# Side-chain swaps in an antibody Fv against a kiwifruit lipid-transfer protein

Target, non-specific lipid-transfer protein 2 from Actinidia deliciosa: TVSCGQVDTALTPCLTYLTKGGTPSTQCCSGVRSLKSMTGTKVPDRQAACNCLKQAAARYQGIKDAAAALSQKCGVQLSVPISRSTDCSKIS

Starting Fv, numbered sequentially along each chain: VH: QVQLVQSGAEVKKPGSSVKVSCKASGYTFNYYPIHWVRQAPGQGLEWMGEILVIDGDTDYNQRFKGRVTITADESTSTAYMELSSLRSEDTAVYYCARAKGFLVPPFEIWGQGTLVTVSS VL: DIVMTQTPLSLSVTPGQPASISCRSSQSLDESGGYSDLHWYLQKPGQSPQLLIYEVSNRASGVPDRFSGSGSGTDFTLKISRVEAEDVGVYYCMQSDELTLTFGQGTKLEIK

Co-folded model of the target and the binder:
Amino acid sequence: TVSCGQVDTALTPCLTYLTKGGTPSTQCCSGVRSLKSMTGTKVPDRQAACNCLKQAAARYQGIKDAAAALSQKCGVQLSVPISRSTDCSKIS
Amino acid sequence: QVQLVQSGAEVKKPGSSVKVSCKASGYTFNYYPIHWVRQAPGQGLEWMGEILVIDGDTDYNQRFKGRVTITADESTSTAYMELSSLRSEDTAVYYCARAKGFLVPPFEIWGQGTLVTVSS
Amino acid sequence: DIVMTQTPLSLSVTPGQPASISCRSSQSLDESGGYSDLHWYLQKPGQSPQLLIYEVSNRASGVPDRFSGSGSGTDFTLKISRVEAEDVGVYYCMQSDELTLTFGQGTKLEIK
Repeated sequence: TVSCGQVDTALTPCLTYLTKGGTPSTQCCSGVRSLKSMTGTKVPDRQAACNCLKQAAARYQGIKDAAAALSQKCGVQLSVPISRSTDCSKIS
Repeated sequence: QVQLVQSGAEVKKPGSSVKVSCKASGYTFNYYPIHWVRQAPGQGLEWMGEILVIDGDTDYNQRFKGRVTITADESTSTAYMELSSLRSEDTAVYYCARAKGFLVPPFEIWGQGTLVTVSS
Repeated sequence: DIVMTQTPLSLSVTPGQPASISCRSSQSLDESGGYSDLHWYLQKPGQSPQLLIYEVSNRASGVPDRFSGSGSGTDFTLKISRVEAEDVGVYYCMQSDELTLTFGQGTKLEIK
């Protein structure tokens, strides 16, 4: 199952975008592609990644609504939301 | 080499304030939360608060009732913890610690600790 | 705040024998995806604490495989399969399931 350490490694380059908005860097979007790869096939992997991101969004109020647009801005189809309010147990 | 180096021991009078510094090296300072943890003599560990360095977002343990202020200076890669209205029970070793990642809260790197003694 | 309770508070072990430390939380630490926000630290005499185990069962870098963690819900265990002299110190569990992080009261491990 995907660990929060793996998700962290993938998304650390996105921290500027997640907190300050703007345009995600090349390194950030490479990380988003890695996140897609690690979550693309199994429900438990998507749920685990969802929970890691939900906890971060709850812990750090500076993570912006722009986080929801990250996959779109990187041109990557993710099925894992970045949101305080997501019920990660319902991700399929 | 990743390390956190803290300022030296301090002796303070009740009612005063103390500000402990924590200088980071060997990694990208902005990417990691910094936490502060204290340990009174012969006692366990007590979490005081954290800062996400990149935007200055902080969370504090409510047991300190607003006496703690945590800040960071990106240009010097240094975090600070200020504790005001000191009391004798604030005598402790104060540690800074870096989280393993912004998604991984446990503290992977610890400073050496700073003894703060509060006495009349 | 989530209260963390460790047992025993003190443990004396003959070198080469196993040791087991329990940590119990006042509410479940489980998360979606099958992991729990429970971590272990060791503070050797005169030193800063060091991360030993994170997210229940993951050994931190450089931690020998004689250390293992397990558990879920409210009950977690740290095991040392064969205690060595360098394992002496105080062991703390910590939860990161909510904003306020809390530690157990510590378990002092001694040889003999």

All structures and binding outcomes described here were computed, and none was measured.

## Trial 1: heavy-chain I to V at position 54 and L to I at position 103

Heavy-chain I54, in CDR-H2, touched target L15, T16 and T19, while L103, in CDR-H3, touched target V7, D8 and L53. Once both swaps were introduced, the Fv became a tighter predicted binder and the current lead.

V54 gained a backbone hydrogen bond to target K20, and I103 exchanged target L53 for C4, C52 and A56. The new shapes may have fitted the helices better, although neither swap was tested alone.

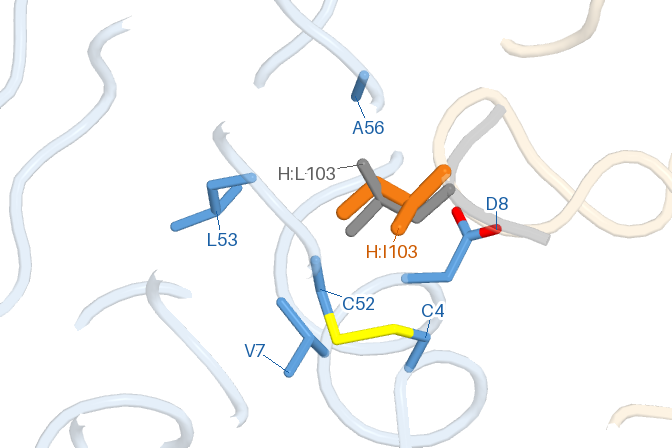
Heavy-chain L (gray) to I (orange) at position 103, with target C4, V7, D8, C52, L53 and A56 (blue). Dashes in these pictures mark polar contacts in a single prediction; the text follows the consensus of the predictions, so the two can differ.

## Trial 2: light-chain G to Q at position 33

Light-chain G33, in CDR-L1, grazed target T1, A48 and N51. The variant was predicted to bind about as well as the current lead and was not kept. Q33 only brushed target N51 and Q55, suggesting a peripheral position.

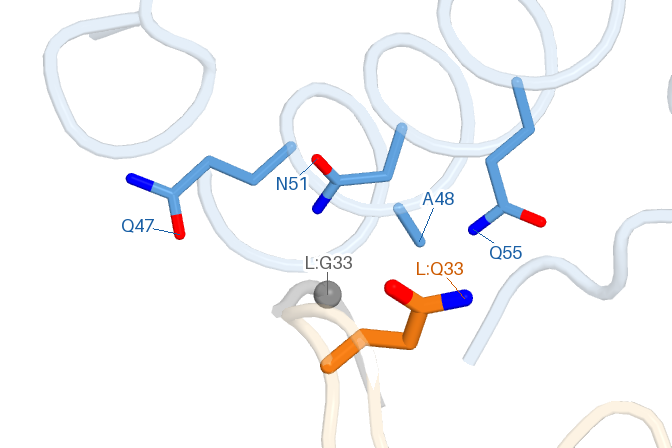
Light-chain G to Q at position 33, with target N51 and Q55.

## Trial 3: heavy-chain E to D at position 50 and G to N at position 101

Heavy-chain E50 formed a salt bridge with target R59 and a hydrogen bond with target Y60; the G101 backbone bonded to target D8. With these swaps, predicted engagement was severely impaired, and both were dropped.

No reliable pose emerged. The shorter acid may have fallen short of its partners, or asparagine may have crowded CDR-H3.

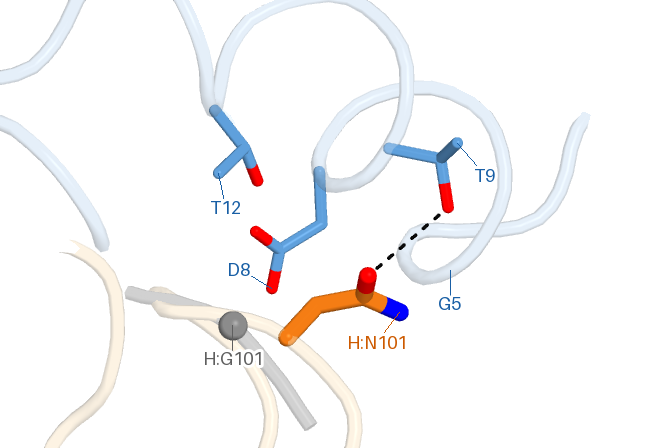
Heavy-chain G to N at position 101, with target D8 and T12.

## Trial 4: heavy-chain N to L at position 30 and D to I at position 57; light-chain L to Y at position 99

Heavy-chain N30 grazed target L15, heavy-chain D57 hydrogen-bonded to the target Q61 backbone, and light-chain L99 lay against target R59. After the swaps, the Fv showed a large predicted loss in affinity, and the current lead stood.

Y99 hydrogen-bonded to target R59, but I57 made no lasting contact, and heavy-chain E50 lost target Y60. No single swap could be blamed.

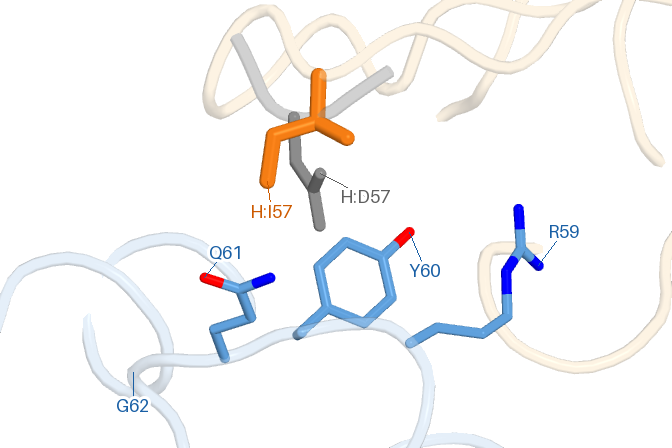
Heavy-chain D to I at position 57, with target Y60 and Q61.

## Trial 5: heavy-chain L to I at position 52

Heavy-chain L52, in CDR-H2, rested against target L15 and Y60. Once isoleucine was introduced, the Fv became a far weaker predicted binder and was set aside.

I52 kept both partners, but heavy-chain V54 slipped off target L15 and T19. Branching next to the backbone may have displaced the loop.

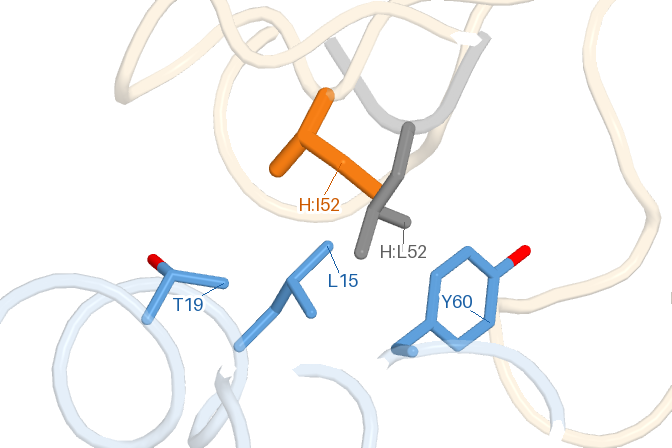
Heavy-chain L to I at position 52, with target L15, T19 and Y60.

## Trial 6: heavy-chain Y to D at position 31

Heavy-chain Y31, in CDR-H1, touched target T12 and P13. The variant was predicted to bind slightly better and became the current lead. D31 retained only target T12, so the contacts did not explain the gain.

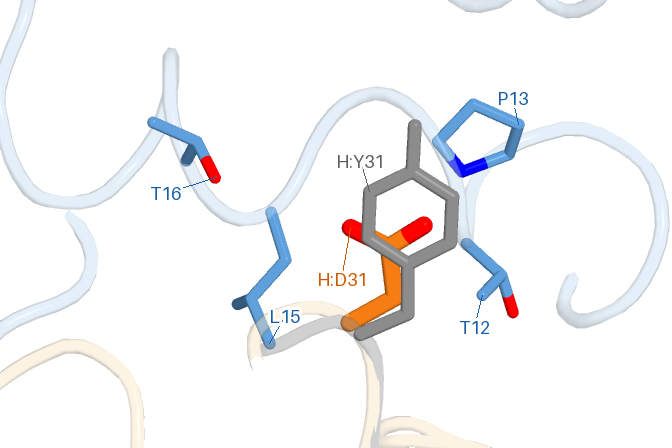
Heavy-chain Y to D at position 31, with target T12 and P13.

## Trial 7: heavy-chain I to N at position 103; light-chain L to D at position 99

Heavy-chain I103 sat among target V7, D8, C52 and A56, and light-chain L99 contacted target R59. With both swaps, modelled engagement was impaired, and neither was kept.

The pose shifted: N103 merely skimmed target D8, and D99 had no stable partner. Polar groups probably replaced the aliphatic packing poorly, even with an acid placed near target R59.

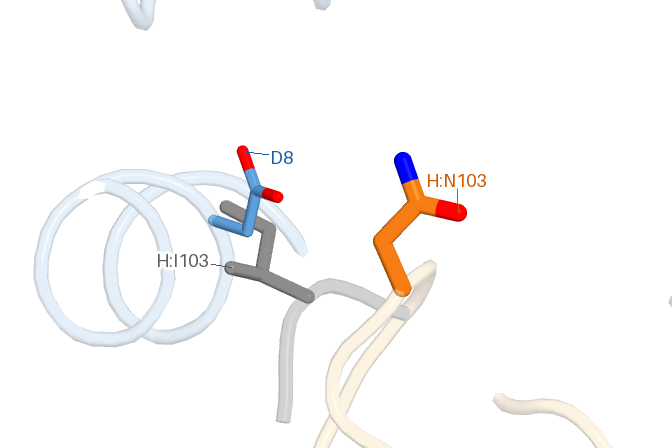
Heavy-chain I to N at position 103, with target D8 and the old binder overlaid on the new pose.

## Trial 8: heavy-chain F to I at position 102

Heavy-chain F102, in CDR-H3, nestled among target L11, T12, L15, L18, A56 and I63. After the swap, predicted affinity fell far below that of the current lead, which was retained.

The complex could not be modelled confidently. Isoleucine, although hydrophobic, probably lacked the breadth to fill this largely apolar pocket.

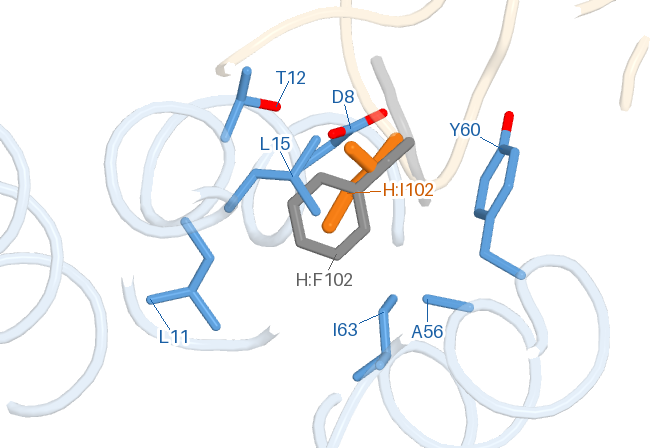
Heavy-chain F to I at position 102, with target L11, L15, A56 and I63.

## Trial 9: heavy-chain D to S at position 57

Heavy-chain D57, in CDR-H2, now only brushed target Y60 and Q61. With serine introduced, predicted binding became neither tighter nor weaker, and the current lead stood. S57 made no persistent contact, suggesting that the acid had contributed little.

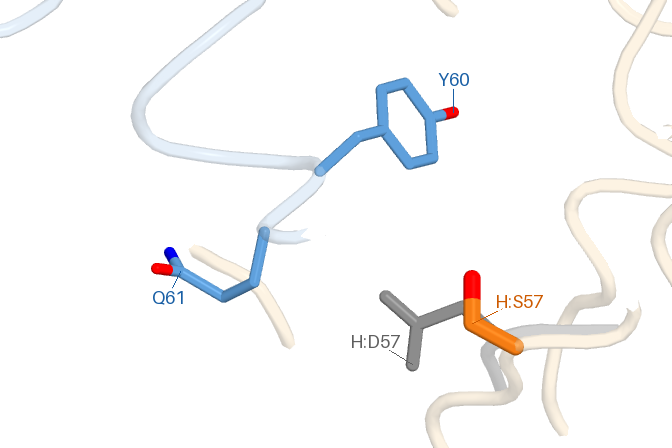
Heavy-chain D to S at position 57, with target Y60 and Q61.

## Trial 10: heavy-chain P to L at position 33 and L to D at position 52

Heavy-chain P33 and L52 both leaned on target Y60, and L52 also met target L15. The variant was predicted to bind far worse and was discarded.

It yielded no dependable pose. A charge against apolar surface or the loss of proline's rigidity could have been responsible.

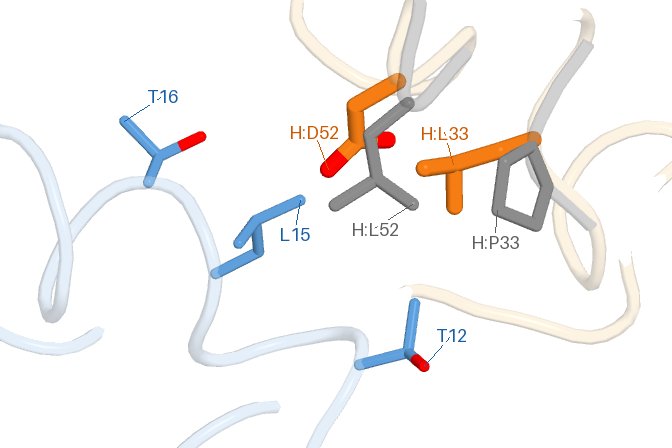
Heavy-chain P to L at position 33 and L to D at position 52, with target T12, L15 and T16 and the old binder overlaid on the new pose.

## Trial 11: light-chain E to W at position 31

Light-chain E31, in CDR-L1, lightly touched target Q55. With tryptophan there, predicted engagement was preserved, and the current lead stayed.

W31 spread over target C4, N51, C52 and Q55. Extra contact at this edge apparently brought no net benefit.

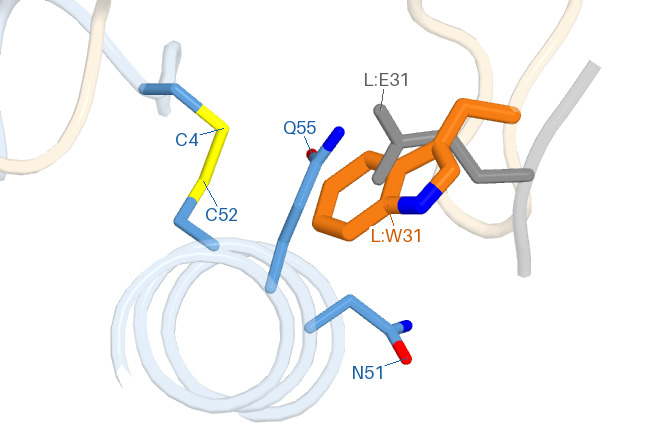
Light-chain E to W at position 31, with target C4, N51, C52 and Q55.

## Trial 12: heavy-chain E to F at position 50

Heavy-chain E50, in CDR-H2, paired with target R59 and hydrogen-bonded to target Y60. After the swap, the Fv showed a large computed loss in affinity and was set aside.

F50 still touched target Y60 but could form neither polar bond. That loss, or the ring's bulk, probably accounted for the result.

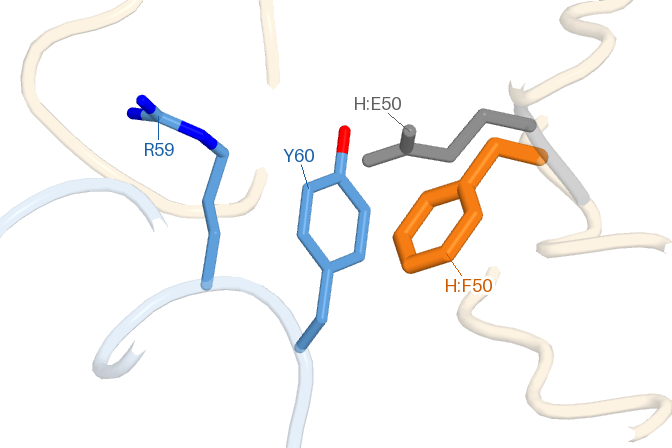
Heavy-chain E to F at position 50, with target R59 and Y60.

## Trial 13: heavy-chain A to Q at position 99 and V to I at position 104; light-chain Y to N at position 35

In CDR-H3, heavy-chain A99 had no stable contact and V104 touched target C4 and D8. Light-chain Y35 lay on target S3 and C4. Once all three swaps were introduced, the Fv became a tighter predicted binder and the current lead.

Q99 gained a hydrogen bond to target Y60, I104 kept valine's contacts, and N35 disengaged. The longer amide's reach plausibly helped, but no swap was isolated.

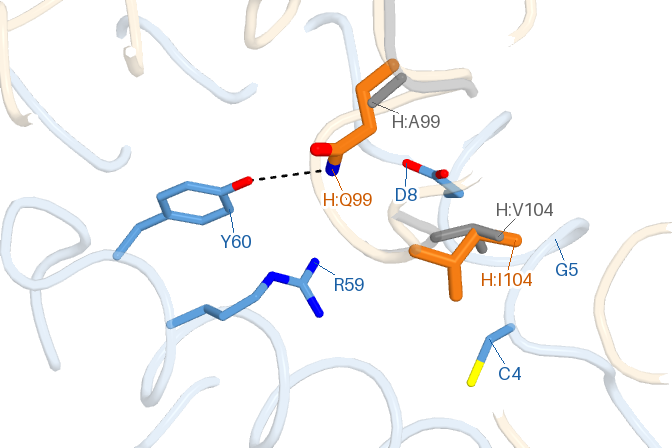
Heavy-chain A to Q at position 99 and V to I at position 104, with target C4, D8 and Y60.

## Trial 14: heavy-chain N to T at position 30 and I to L at position 104; light-chain S to N at position 36

Heavy-chain N30 skimmed target L15 and T16, heavy-chain I104 touched target C4 and D8, and light-chain S36 lacked a regular partner. The variant was predicted to bind about as well and was not adopted.

T30 hydrogen-bonded to target T16, L104 stopped packing against target D8, and N36 remained unengaged. Contacts lost around target Y60 may have offset any gain.

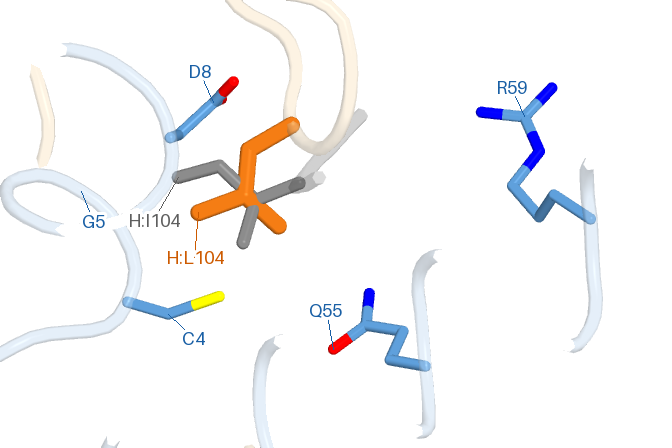
Heavy-chain I to L at position 104, with target C4 and D8.

## Trial 15: heavy-chain L to W at position 52

Heavy-chain L52 now rested only on target Y60. With tryptophan in its place, modelled engagement was preserved, leaving the current lead unchanged.

W52 reached target L15 as well, while heavy-chain P33 and E50 lost target Y60. The site seemed to tolerate bulk better than isoleucine's branching.

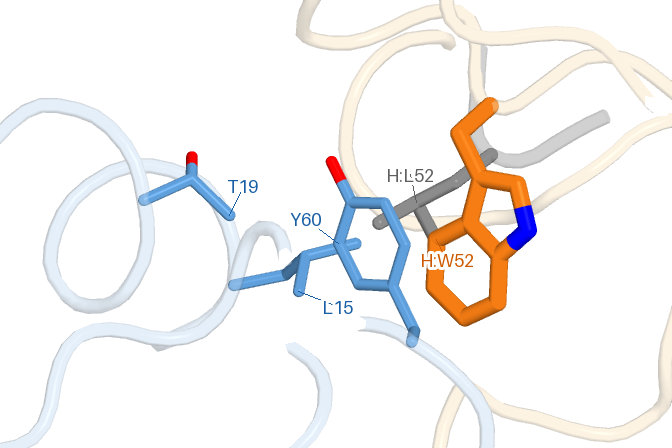
Heavy-chain L to W at position 52, with target L15, T19 and Y60.

## Trial 16: heavy-chain D to K at position 31

Heavy-chain D31 touched target T12. After the swap, predicted affinity dropped sharply, and aspartate was retained.

No trustworthy pose was found. Since neutral tyrosine had been tolerated, lysine's positive charge was a likelier cause than loss of the acid.

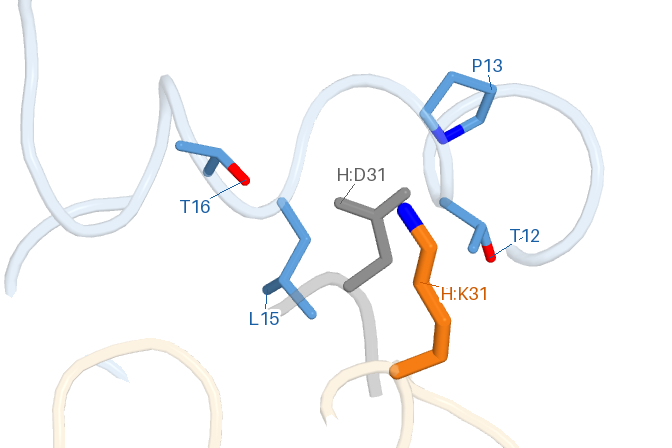
Heavy-chain D to K at position 31, with target T12 and T16.

## Trial 17: heavy-chain Y to H at position 32 and F to I at position 102

Heavy-chain Y32 contacted target T12, and heavy-chain F102 filled the apolar pocket. Once both swaps were introduced, the Fv became a much weaker predicted binder and was dropped.

H32 made only glancing contacts. I102 kept its backbone bond to target D8 but packed against target L15 alone. Given trial 8, losing the phenyl ring was probably sufficient.

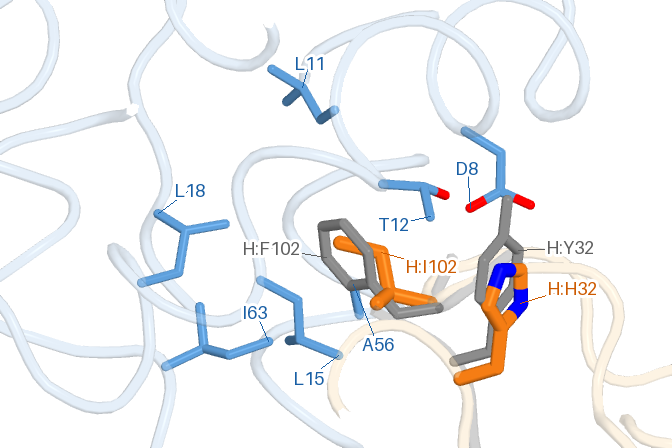
Heavy-chain Y to H at position 32 and F to I at position 102, with target D8, T12 and L15.

## Trial 18: heavy-chain F to V at position 102

The partners of heavy-chain F102 included target L11, L18, A56 and I63. The valine variant was predicted to bind far worse and was not kept.

V102 lost these partners while adding backbone hydrogen bonds to target T12 and Y60. Those bonds apparently could not replace the buried ring.

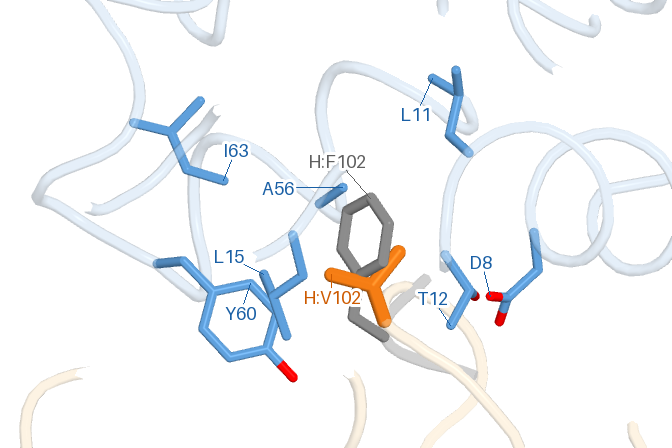
Heavy-chain F to V at position 102, with target T12, L15 and Y60.

## Trial 19: heavy-chain D to E at position 57

Heavy-chain D57 grazed target Q61. With the longer acid, predicted engagement was preserved, and the current lead stood.

E57 lay against target Y60 and Q61 and hydrogen-bonded to the target backbone at Q61 and G62. Such bonds to a loop may simply have replaced bonds to water.

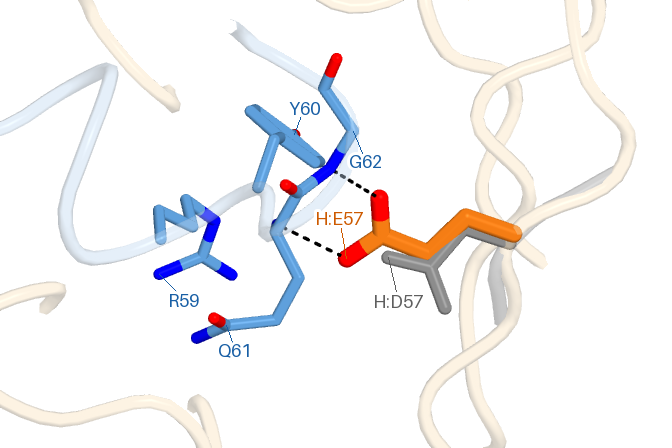
Heavy-chain D to E at position 57, with target Y60, Q61 and G62.

## The resulting design and what the predictions favored

The best design came from trial 13 and was predicted to bind far better than the starting Fv, with a confidently modelled interface. It carried heavy-chain D31, V54, Q99, I103 and I104, and light-chain N35.

Final sequence: VH: QVQLVQSGAEVKKPGSSVKVSCKASGYTFNDYPIHWVRQAPGQGLEWMGEILVVDGDTDYNQRFKGRVTITADESTSTAYMELSSLRSEDTAVYYCARQKGFIIPPFEIWGQGTLVTVSS VL: DIVMTQTPLSLSVTPGQPASISCRSSQSLDESGGNSDLHWYLQKPGQSPQLLIYEVSNRASGVPDRFSGSGSGTDFTLKISRVEAEDVGVYYCMQSDELTLTFGQGTKLEIK

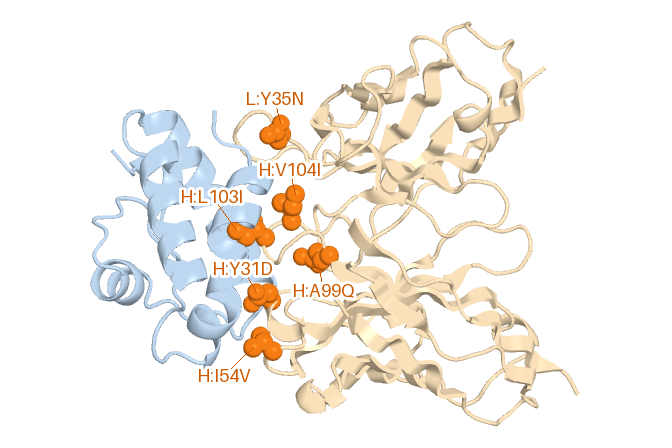
The final complex, with the target pale blue, the binder pale orange and the swapped side chains as orange spheres.

The predictions favored an interface carried by the heavy chain. The backbone at positions 101 to 104 bonded to target D8, aromatic F102 filled the apolar pocket, and aliphatic residues at 103 and 104 covered target C4, V7, C52 and A56. Around target Y60, the favored arrangement combined hydrogen bonds from heavy-chain E50 and Q99 with packing from P33 and L52, where tryptophan was also tolerated. Heavy-chain V54 covered the helix from target L15 to K20, and aspartate was slightly preferred at heavy-chain position 31.

In the heavy chain, the predictions disfavored smaller aliphatic residues at 102, phenylalanine at 50, isoleucine at 52 and lysine at 31. Polar replacements at 52 and 103 also fared poorly, though only tested alongside other swaps. Extra contacts from heavy-chain position 57 or light-chain position 31 offered no predicted advantage.